# Editing a nanobody against a Nocardiaceae thioesterase family protein

The target was a thioesterase family protein from Nocardiaceae.

Target sequence: MTVTTTTSHSATFEASWKSFDGIHGGLLVASMIRAAVDATGASPAAVSAHLDRPVPPGVAALTVDDVHGGRTVSCRVALADSATALVRLARDVGHTVRTTSSVEPASDDPSTLPRLEIPIDFVPFSQHLDIRPINAARPFAGGDSPEFDVWIRLLDNLDFTTTERSAVLLDALPPGLFATLTMPVAIPTVEFSAHFAPTTPSDSPWHRLRHRTVWATDTLCVDETELFTATGELAAQARQLRRILN

Starting nanobody, numbered sequentially along the chain: EVQLVESGGGLVQPGGSLRLSCAASGVTFSNYIMGWFRQAPGKGREFVATHVVVDGSYRTNYADSVKGRFTISRDNAGNSVYLQMNSLRAEDTAVYYCLFADLDLAWYYGGGFYWGQGTQVTVSS

Modelled complex:
Amino acid sequence: MTVTTTTSHSATFEASWKSFDGIHGGLLVASMIRAAVDATGASPAAVSAHLDRPVPPGVAALTVDDVHGGRTVSCRVALADSATALVRLARDVGHTVRTTSSVEPASDDPSTLPRLEIPIDFVPFSQHLDIRPINAARPFAGGDSPEFDVWIRLLDNLDFTTTERSAVLLDALPPGLFATLTMPVAIPTVEFSAHFAPTTPSDSPWHRLRHRTVWATDTLCVDETELFTATGELAAQARQLRRILN
Amino acid sequence: EVQLVESGGGLVQPGGSLRLSCAASGVTFSNYIMGWFRQAPGKGREFVATHVVVDGSYRTNYADSVKGRFTISRDNAGNSVYLQMNSLRAEDTAVYYCLFADLDLAWYYGGGFYWGQGTQVTVSS
Repeated sequence: MTVTTTTSHSATFEASWKSFDGIHGGLLVASMIRAAVDATGASPAAVSAHLDRPVPPGVAALTVDDVHGGRTVSCRVALADSATALVRLARDVGHTVRTTSSVEPASDDPSTLPRLEIPIDFVPFSQHLDIRPINAARPFAGGDSPEFDVWIRLLDNLDFTTTERSAVLLDALPPGLFATLTMPVAIPTVEFSAHFAPTTPSDSPWHRLRHRTVWATDTLCVDETELFTATGELAAQARQLRRILN
Repeated sequence: EVQLVESGGGLVQPGGSLRLSCAASGVTFSNYIMGWFRQAPGKGREFVATHVVVDGSYRTNYADSVKGRFTISRDNAGNSVYLQMNSLRAEDTAVYYCLFADLDLAWYYGGGFYWGQGTQVTVSS
């Protein structure tokens, strides 16, 4: 077995991408995907990330190592001391896509739905997003279903590839469980995984995001997320393990 | 500036009744929660009752411990919320806090929750 070289990369995280503790997790995952693509030249298919510490705004170092495989390539990415990921990439995604997408016929045009008006001073990363709820679920409203269904678009899509944008959007929503709660509880993400599907190019910036808590105990929960293009193609899926803090 | 002013607390015997009021100013009444939480000494803040408005739809929620005994209501203008507390018990003794939550801000946890100063309710023989 041949030991591959470690490659070094960097990312610059603007303060406008802060969440409560540090830089938005989806942007961290997007940066690790970018490093993996830069190191391998292949197309991202899957990522599994552990998010151990907050990352502050500013310049952060990334390393890519353990590059191996043939038609599908695997590598490991470390982001500073704070996060690690395994990335699986494909050199050829193929020419035929089959999906069992269950996206129903389109609801109203997203432009006709009211936009969430989130103050940027309070939640800075929200300034990069346009979120329009489809279902009636709201955090802490004590509803019956731990599921959010929204139209969403990224407002400042400066330099993101399709998979980087998907990673950001997949982590845009709070825990599905919030919809059923009646008071605040901290539920941070500790592990994030995603799979990316090839899609038909589209000129619409809109995606549909369906996000739900699949199961919860008194200490842990798992969220699932599906991301669809404006035309209803499945673009990506995610699963997150979260801790429930009391 | 958001301001929430509670009133109506006091001392009452078991089986008695009290009516709490909360007047809100400086808030936007679009998608919101308005209601009551309580905190007994040495304990965490506990959900009591909420009035919830989302996309013009109206709902109330009650903690199991108060269902059938407490009733939340609001005035027609929606600027005040009331908690009618009947059949009071010793375990209802707590500081009662008015809550206003802007559900669009609450989307990202910890935002948009505003609390009153609290009003003491004491149920004692």

All structures and binding outcomes described here are computed predictions, with no affinity measurements behind them.

## Step 1: G111A

G111A, in the nanobody's CDR3, was predicted to be beneficial. The starting design could not be placed reliably on the target, whereas the variant adopted a defined pose with A111 against target F122. Alanine adds a methyl group and restricts the backbone, and either effect may have helped settle the loop. The variant became the parent, the design on which further edits were made.

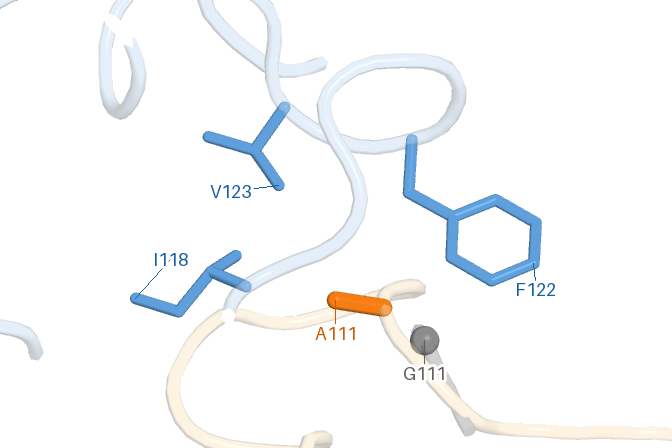
G111A near target I118, F122 and V123, with the old residue in gray, the new one in orange and target residues in blue. Only one of the repeated predictions is pictured each time, with dashes for its possible hydrogen bonds; a bond that most other predictions lack is treated as absent in the text.

## Step 2: Y109F

The CDR3 edit Y109F was predicted to weaken binding. In the parent, Y109 lay against target F20, F178, P184, V185 and A186, but with phenylalanine the pose became uncertain. Only a hydroxyl had been removed, and it had shown no hydrogen bond to the target, so the contacts did not explain the loss. Y109 was kept.

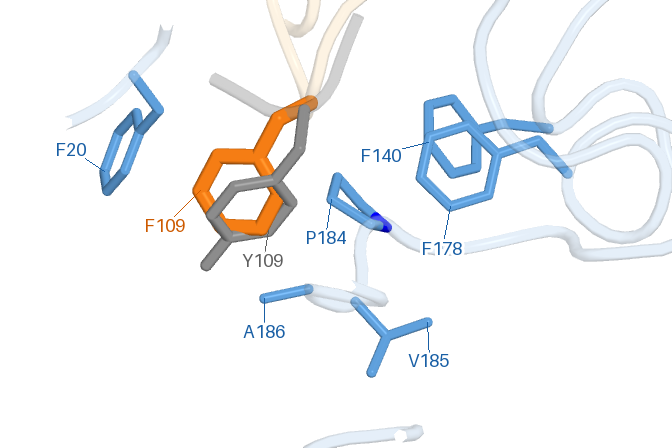
Y109F with target F20, F140, F178, P184, V185 and A186.

## Step 3: Y108M

Predicted affinity fell sharply with Y108M, also in CDR3. Y108 had nestled among target I118, V123, F125, L173 and P174 and hydrogen-bonded to the backbone of target A172. The methionine variant had no dependable binding mode. Methionine is hydrophobic, but its flexible chain probably could not fill this site as a flat, rigid ring did. The edit was discarded.

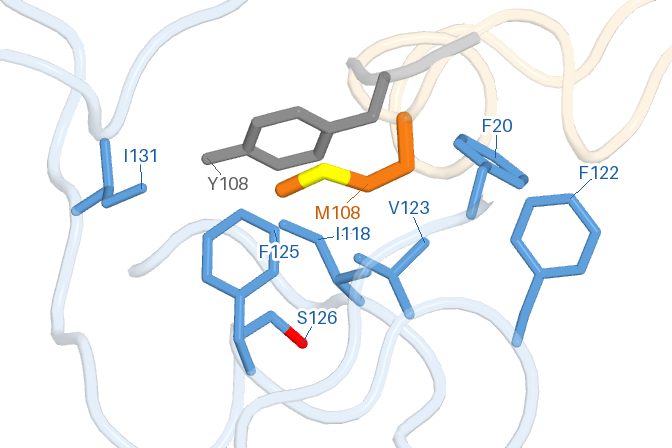
Y108M with target F20, I118, F122, V123 and F125 among the surrounding residues.

## Step 4: Y109R

With Y109R, the nanobody was predicted to bind much more weakly. The tyrosine's packing around target F20, F178 and P184 gave way to an unresolved pose. A charged side chain plausibly suited this nonpolar surface poorly. Since phenylalanine had also lost ground, however, the position seemed to need something more specific than hydrophobicity. The parent was unchanged.

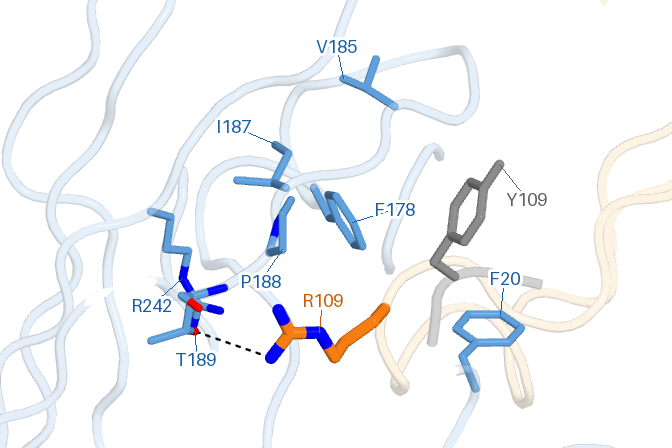
Y109R with nearby target residues including F20, F178, V185 and R242.

## Step 5: L105R

Predicted affinity rose with L105R in CDR3. Leucine had rested against target E117 and P119. Arginine preserved that packing and added a hydrogen bond to the E117 backbone. Its long aliphatic stem can stand in for leucine while its tip makes polar contacts. The nearby negative charge of E117 may also have helped, although no salt bridge appeared in this model. The new parent carried G111A+L105R.

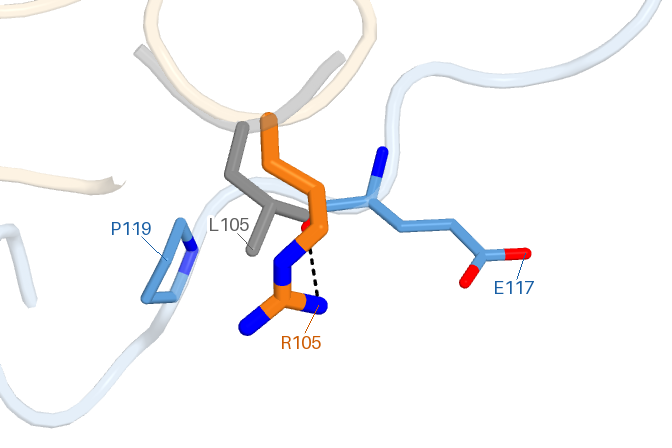
L105R beside target E117 and P119.

## Step 6: Y108F

Y108F was predicted to be neutral. Phenylalanine gave up the hydrogen bond to target A172, but stayed against target I118, V123, F125 and P174 and also reached F20 and L173. Set beside the methionine result, this suggested that the aromatic ring mattered more than the hydroxyl. With no clear gain, the parent retained tyrosine.

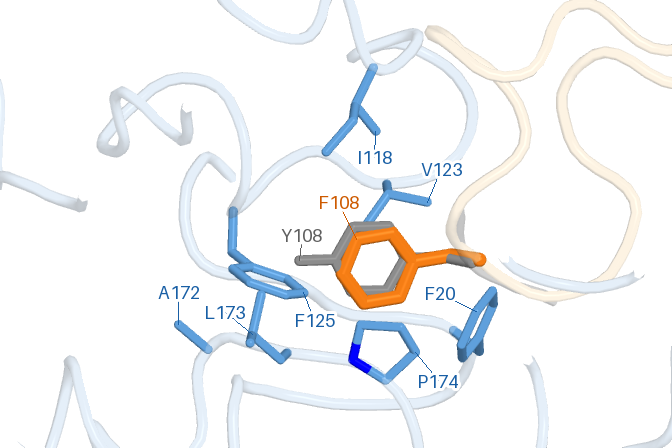
Y108F among target F20, I118, V123, F125, A172, L173 and P174.

## Step 7: Y108S

Y108S was predicted to be strongly deleterious. Serine only grazed target F122 and V123, losing both the ring's packing and the bond to the A172 backbone. Elsewhere, binder R105 gained a salt bridge with target E117, which evidently did not compensate. A hydroxyl on a short side chain probably left the hydrophobic site largely empty, and the edit was dropped.

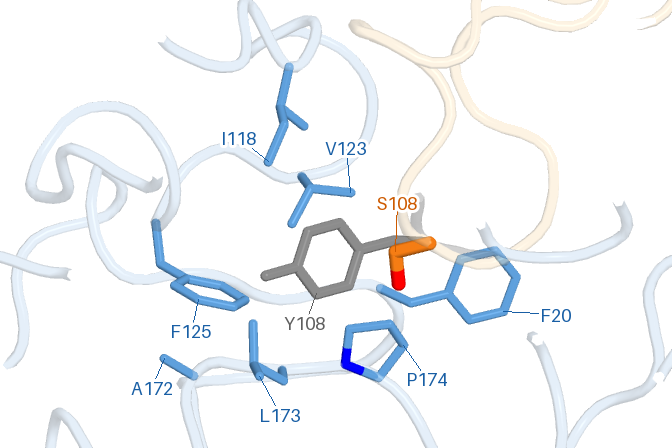
Y108S with target F20, I118, V123, F125, A172, L173 and P174.

## Step 8: L103R

The CDR3 variant L103R was predicted to bind far more weakly. Leucine had packed against target R138, whereas the new arginine made no lasting contact with the target. A leucine can lie along an arginine's stem without penalty, but a second positive charge would tend to be repelled. The substitution that had helped at binder position 105, next to a glutamate, thus did not transfer here. L103 stayed.

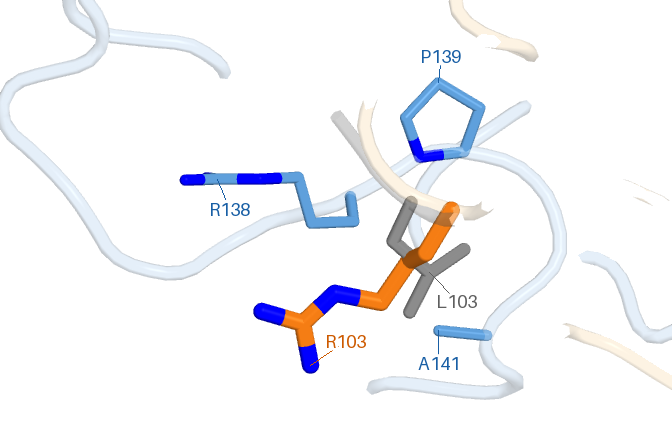
L103R near target R138, P139 and A141.

## Step 9: W107H

W107H, in CDR3, caused a large fall in predicted affinity. The tryptophan had been surrounded by target L116, I118, P133, R138, P139, F148 and P174. With histidine, the complex could no longer be modelled with confidence. The smaller, more polar ring probably could not span this broad and mostly nonpolar pocket, which pointed to W107 as an anchor. It was retained.

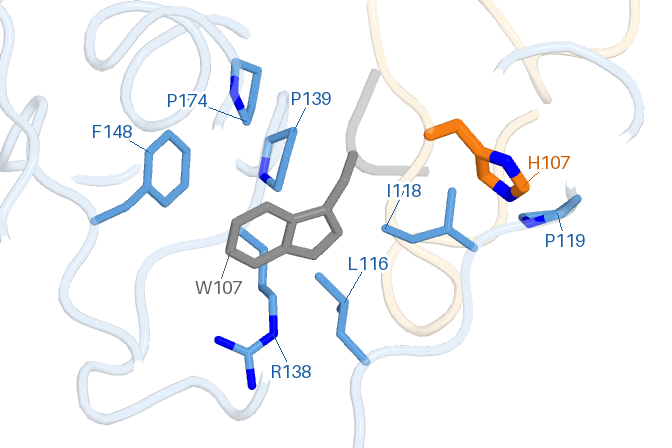
W107H with target L116, I118, P119, R138, P139, F148 and P174.

## Step 10: D55N

D55N, in CDR2, was predicted to tighten binding. Both aspartate and asparagine merely brushed target A136 and R138, so the contacts offered no explanation. Removing a negative charge near an arginine is not an obvious gain, and the effect may have been indirect, perhaps through the loop's conformation. The parent now carried G111A+L105R+D55N.

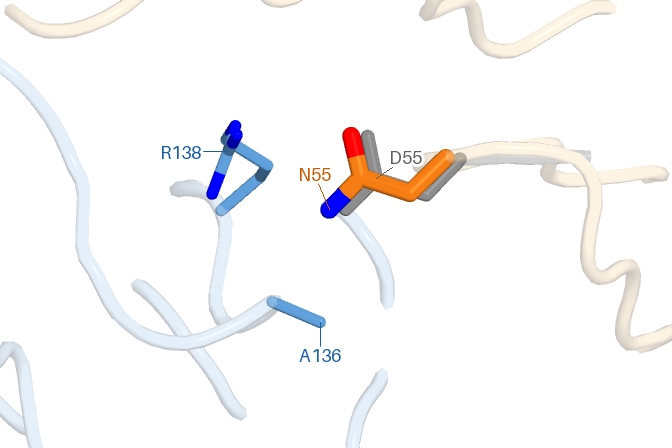
D55N near target A136 and R138.

## Step 11: Y108F

On the updated parent, Y108F left predicted affinity essentially unchanged. The hydrogen bond to target A172 again disappeared, while the ring held its place against target I118, V123, F125 and P174 and picked up L173. The agreement with step 6 strengthened the inference that ring packing was this position's main contribution. Tyrosine remained.

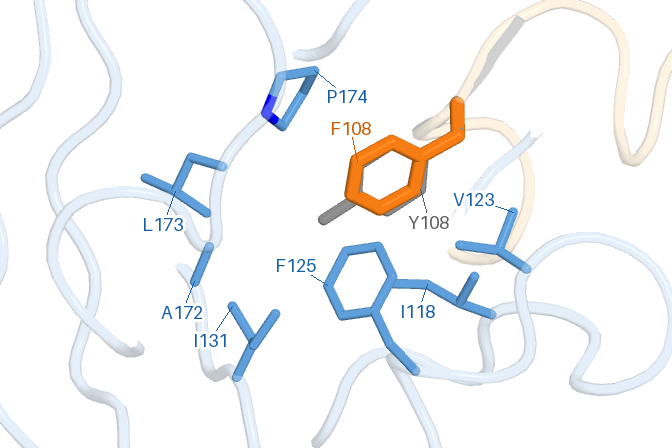
Y108F with target I118, V123, F125, I131, A172, L173 and P174.

## Step 12: F113V

F113V, in CDR3, was predicted to be deleterious. Phenylalanine had pressed against target F140 and P184, but valine made no consistent contact with the target. Valine is nonpolar too, so the likely problem was reach: a short, branched side chain could not cover the distance that the ring had. The edit was not carried forward.

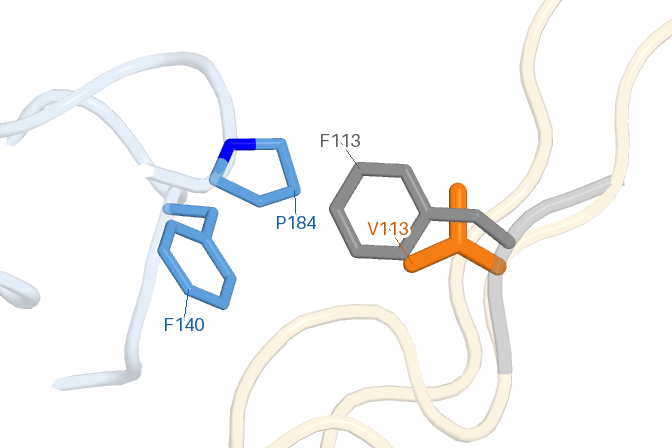
F113V near target F140 and P184.

## Step 13: V52N

Predicted affinity fell when V52N was introduced into CDR2. Valine had packed against target A141. Asparagine instead hydrogen-bonded to the backbone of target F140 and T182 and rested against T182, while binder framework residue F37 gained contact with target P184.

At the same time, binder I33 lost target A141, and binder V54 lost target A136 and R138. The new polar bonds apparently came with a shift in pose that cost more in packing than it returned. V52 was kept.

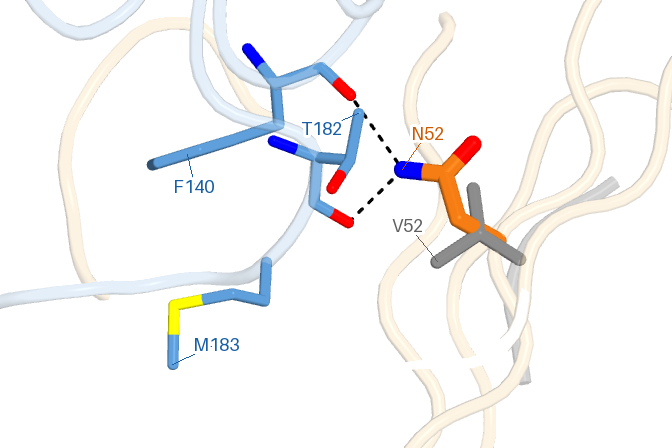
V52N with target F140, T182 and M183, with the old binder superimposed on the new pose.

## Step 14: L103R

Made on the current parent, L103R was predicted to be strongly deleterious, as in step 8. This time the arginine did pack against target R138, which placed like charges close together. Binder V54 lost its contacts with target A136 and R138, and binder D104 lost its backbone-to-backbone hydrogen bond with target E117, although binder Y109 gained contact with target F178.

Repulsion could account for both results, with the side chain either staying away from R138 or approaching it at the expense of neighboring contacts. Leucine stayed.

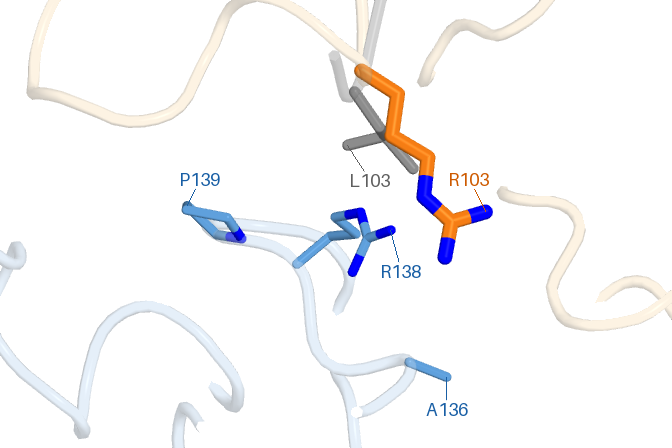
L103R with target A136, R138 and P139.

## Step 15: R105L

The reversion R105L was predicted to bind much more weakly. Both side chains packed against target E117 and P119, and the hydrogen bond seen in step 5 was absent even in this parent, so local contacts did not explain the size of the loss. Farther away, binder I33 lost target F140 and A141 and binder V52 lost A141, while binder W107 gained target L173.

Arginine may have helped hold the overall pose, perhaps through attraction to E117. It had now been favored over leucine in both directions, and it was retained.

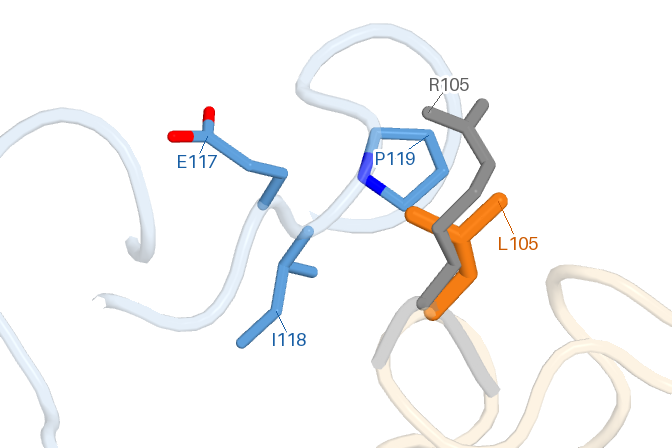
R105L beside target E117, I118 and P119.

## Step 16: G110P

G110P, in CDR3, raised predicted affinity. Glycine had made only glancing contact with target P184, whereas proline packed against target F122, taking over that contact from binder A111. Binder N61 also lost contact with target G142, and binder Y109 with target V185. Proline offers a nonpolar ring to an aromatic neighbor and stiffens the backbone, and these effects may together have outweighed the losses. The edit was accepted.

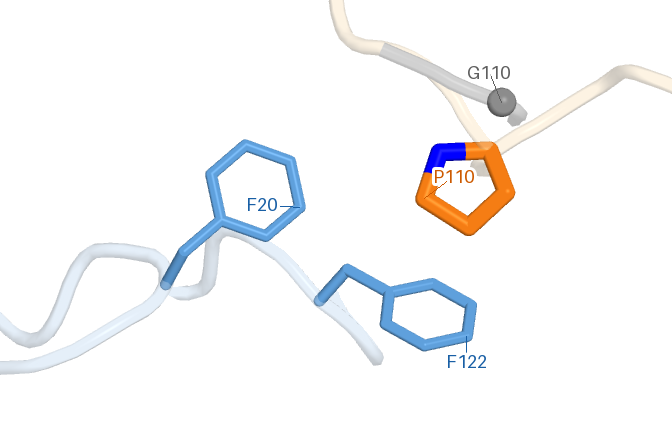
G110P near target F20 and F122.

## The design with D55N+L105R+G110P+G111A

The best design overall combined D55N+L105R+G110P+G111A. It was predicted to bind far more tightly than the starting nanobody, and its interface was modelled with confidence.

Final sequence: EVQLVESGGGLVQPGGSLRLSCAASGVTFSNYIMGWFRQAPGKGREFVATHVVVNGSYRTNYADSVKGRFTISRDNAGNSVYLQMNSLRAEDTAVYYCLFADLDRAWYYPAGFYWGQGTQVTVSS

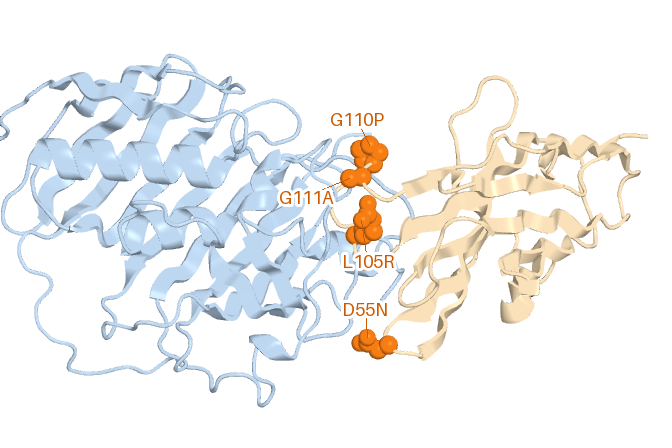
The final complex, with the target in pale blue, the binder in pale orange and side chains that differ from the start as orange spheres.

## What the predictions favor against this target

The predictions favor an interface built around aromatic side chains in CDR3. Binder position 107 needs a large ring, with tryptophan filling the pocket lined by target L116, I118, P133, P139 and F148. Position 108 accepts tyrosine or phenylalanine against target I118, V123, F125 and P174. Position 109 prefers tyrosine beside target F140 and P184, and position 113 prefers phenylalanine, which reaches F140.

Around this core, the models favor leucine at binder position 103 against target R138, and arginine at 105 beside target E117. Proline at 110 and alanine at 111 are preferred to glycine, ending up against target F122 and P119 respectively. In CDR2, valine suits position 52 against target A141, and asparagine is preferred to aspartate at 55 for reasons that remain unclear.

The final model also drew on binder positions that were never edited. These included I33 against target F140 and A141, framework residues F37 and F47 against target M183 and T182 respectively, and a salt bridge from R59 to target D144.

The predictions argue against replacing the aromatic anchors with smaller, more flexible or charged side chains, placing positive charge next to target R138, and trading the nonpolar packing at binder position 52 for new hydrogen bonds.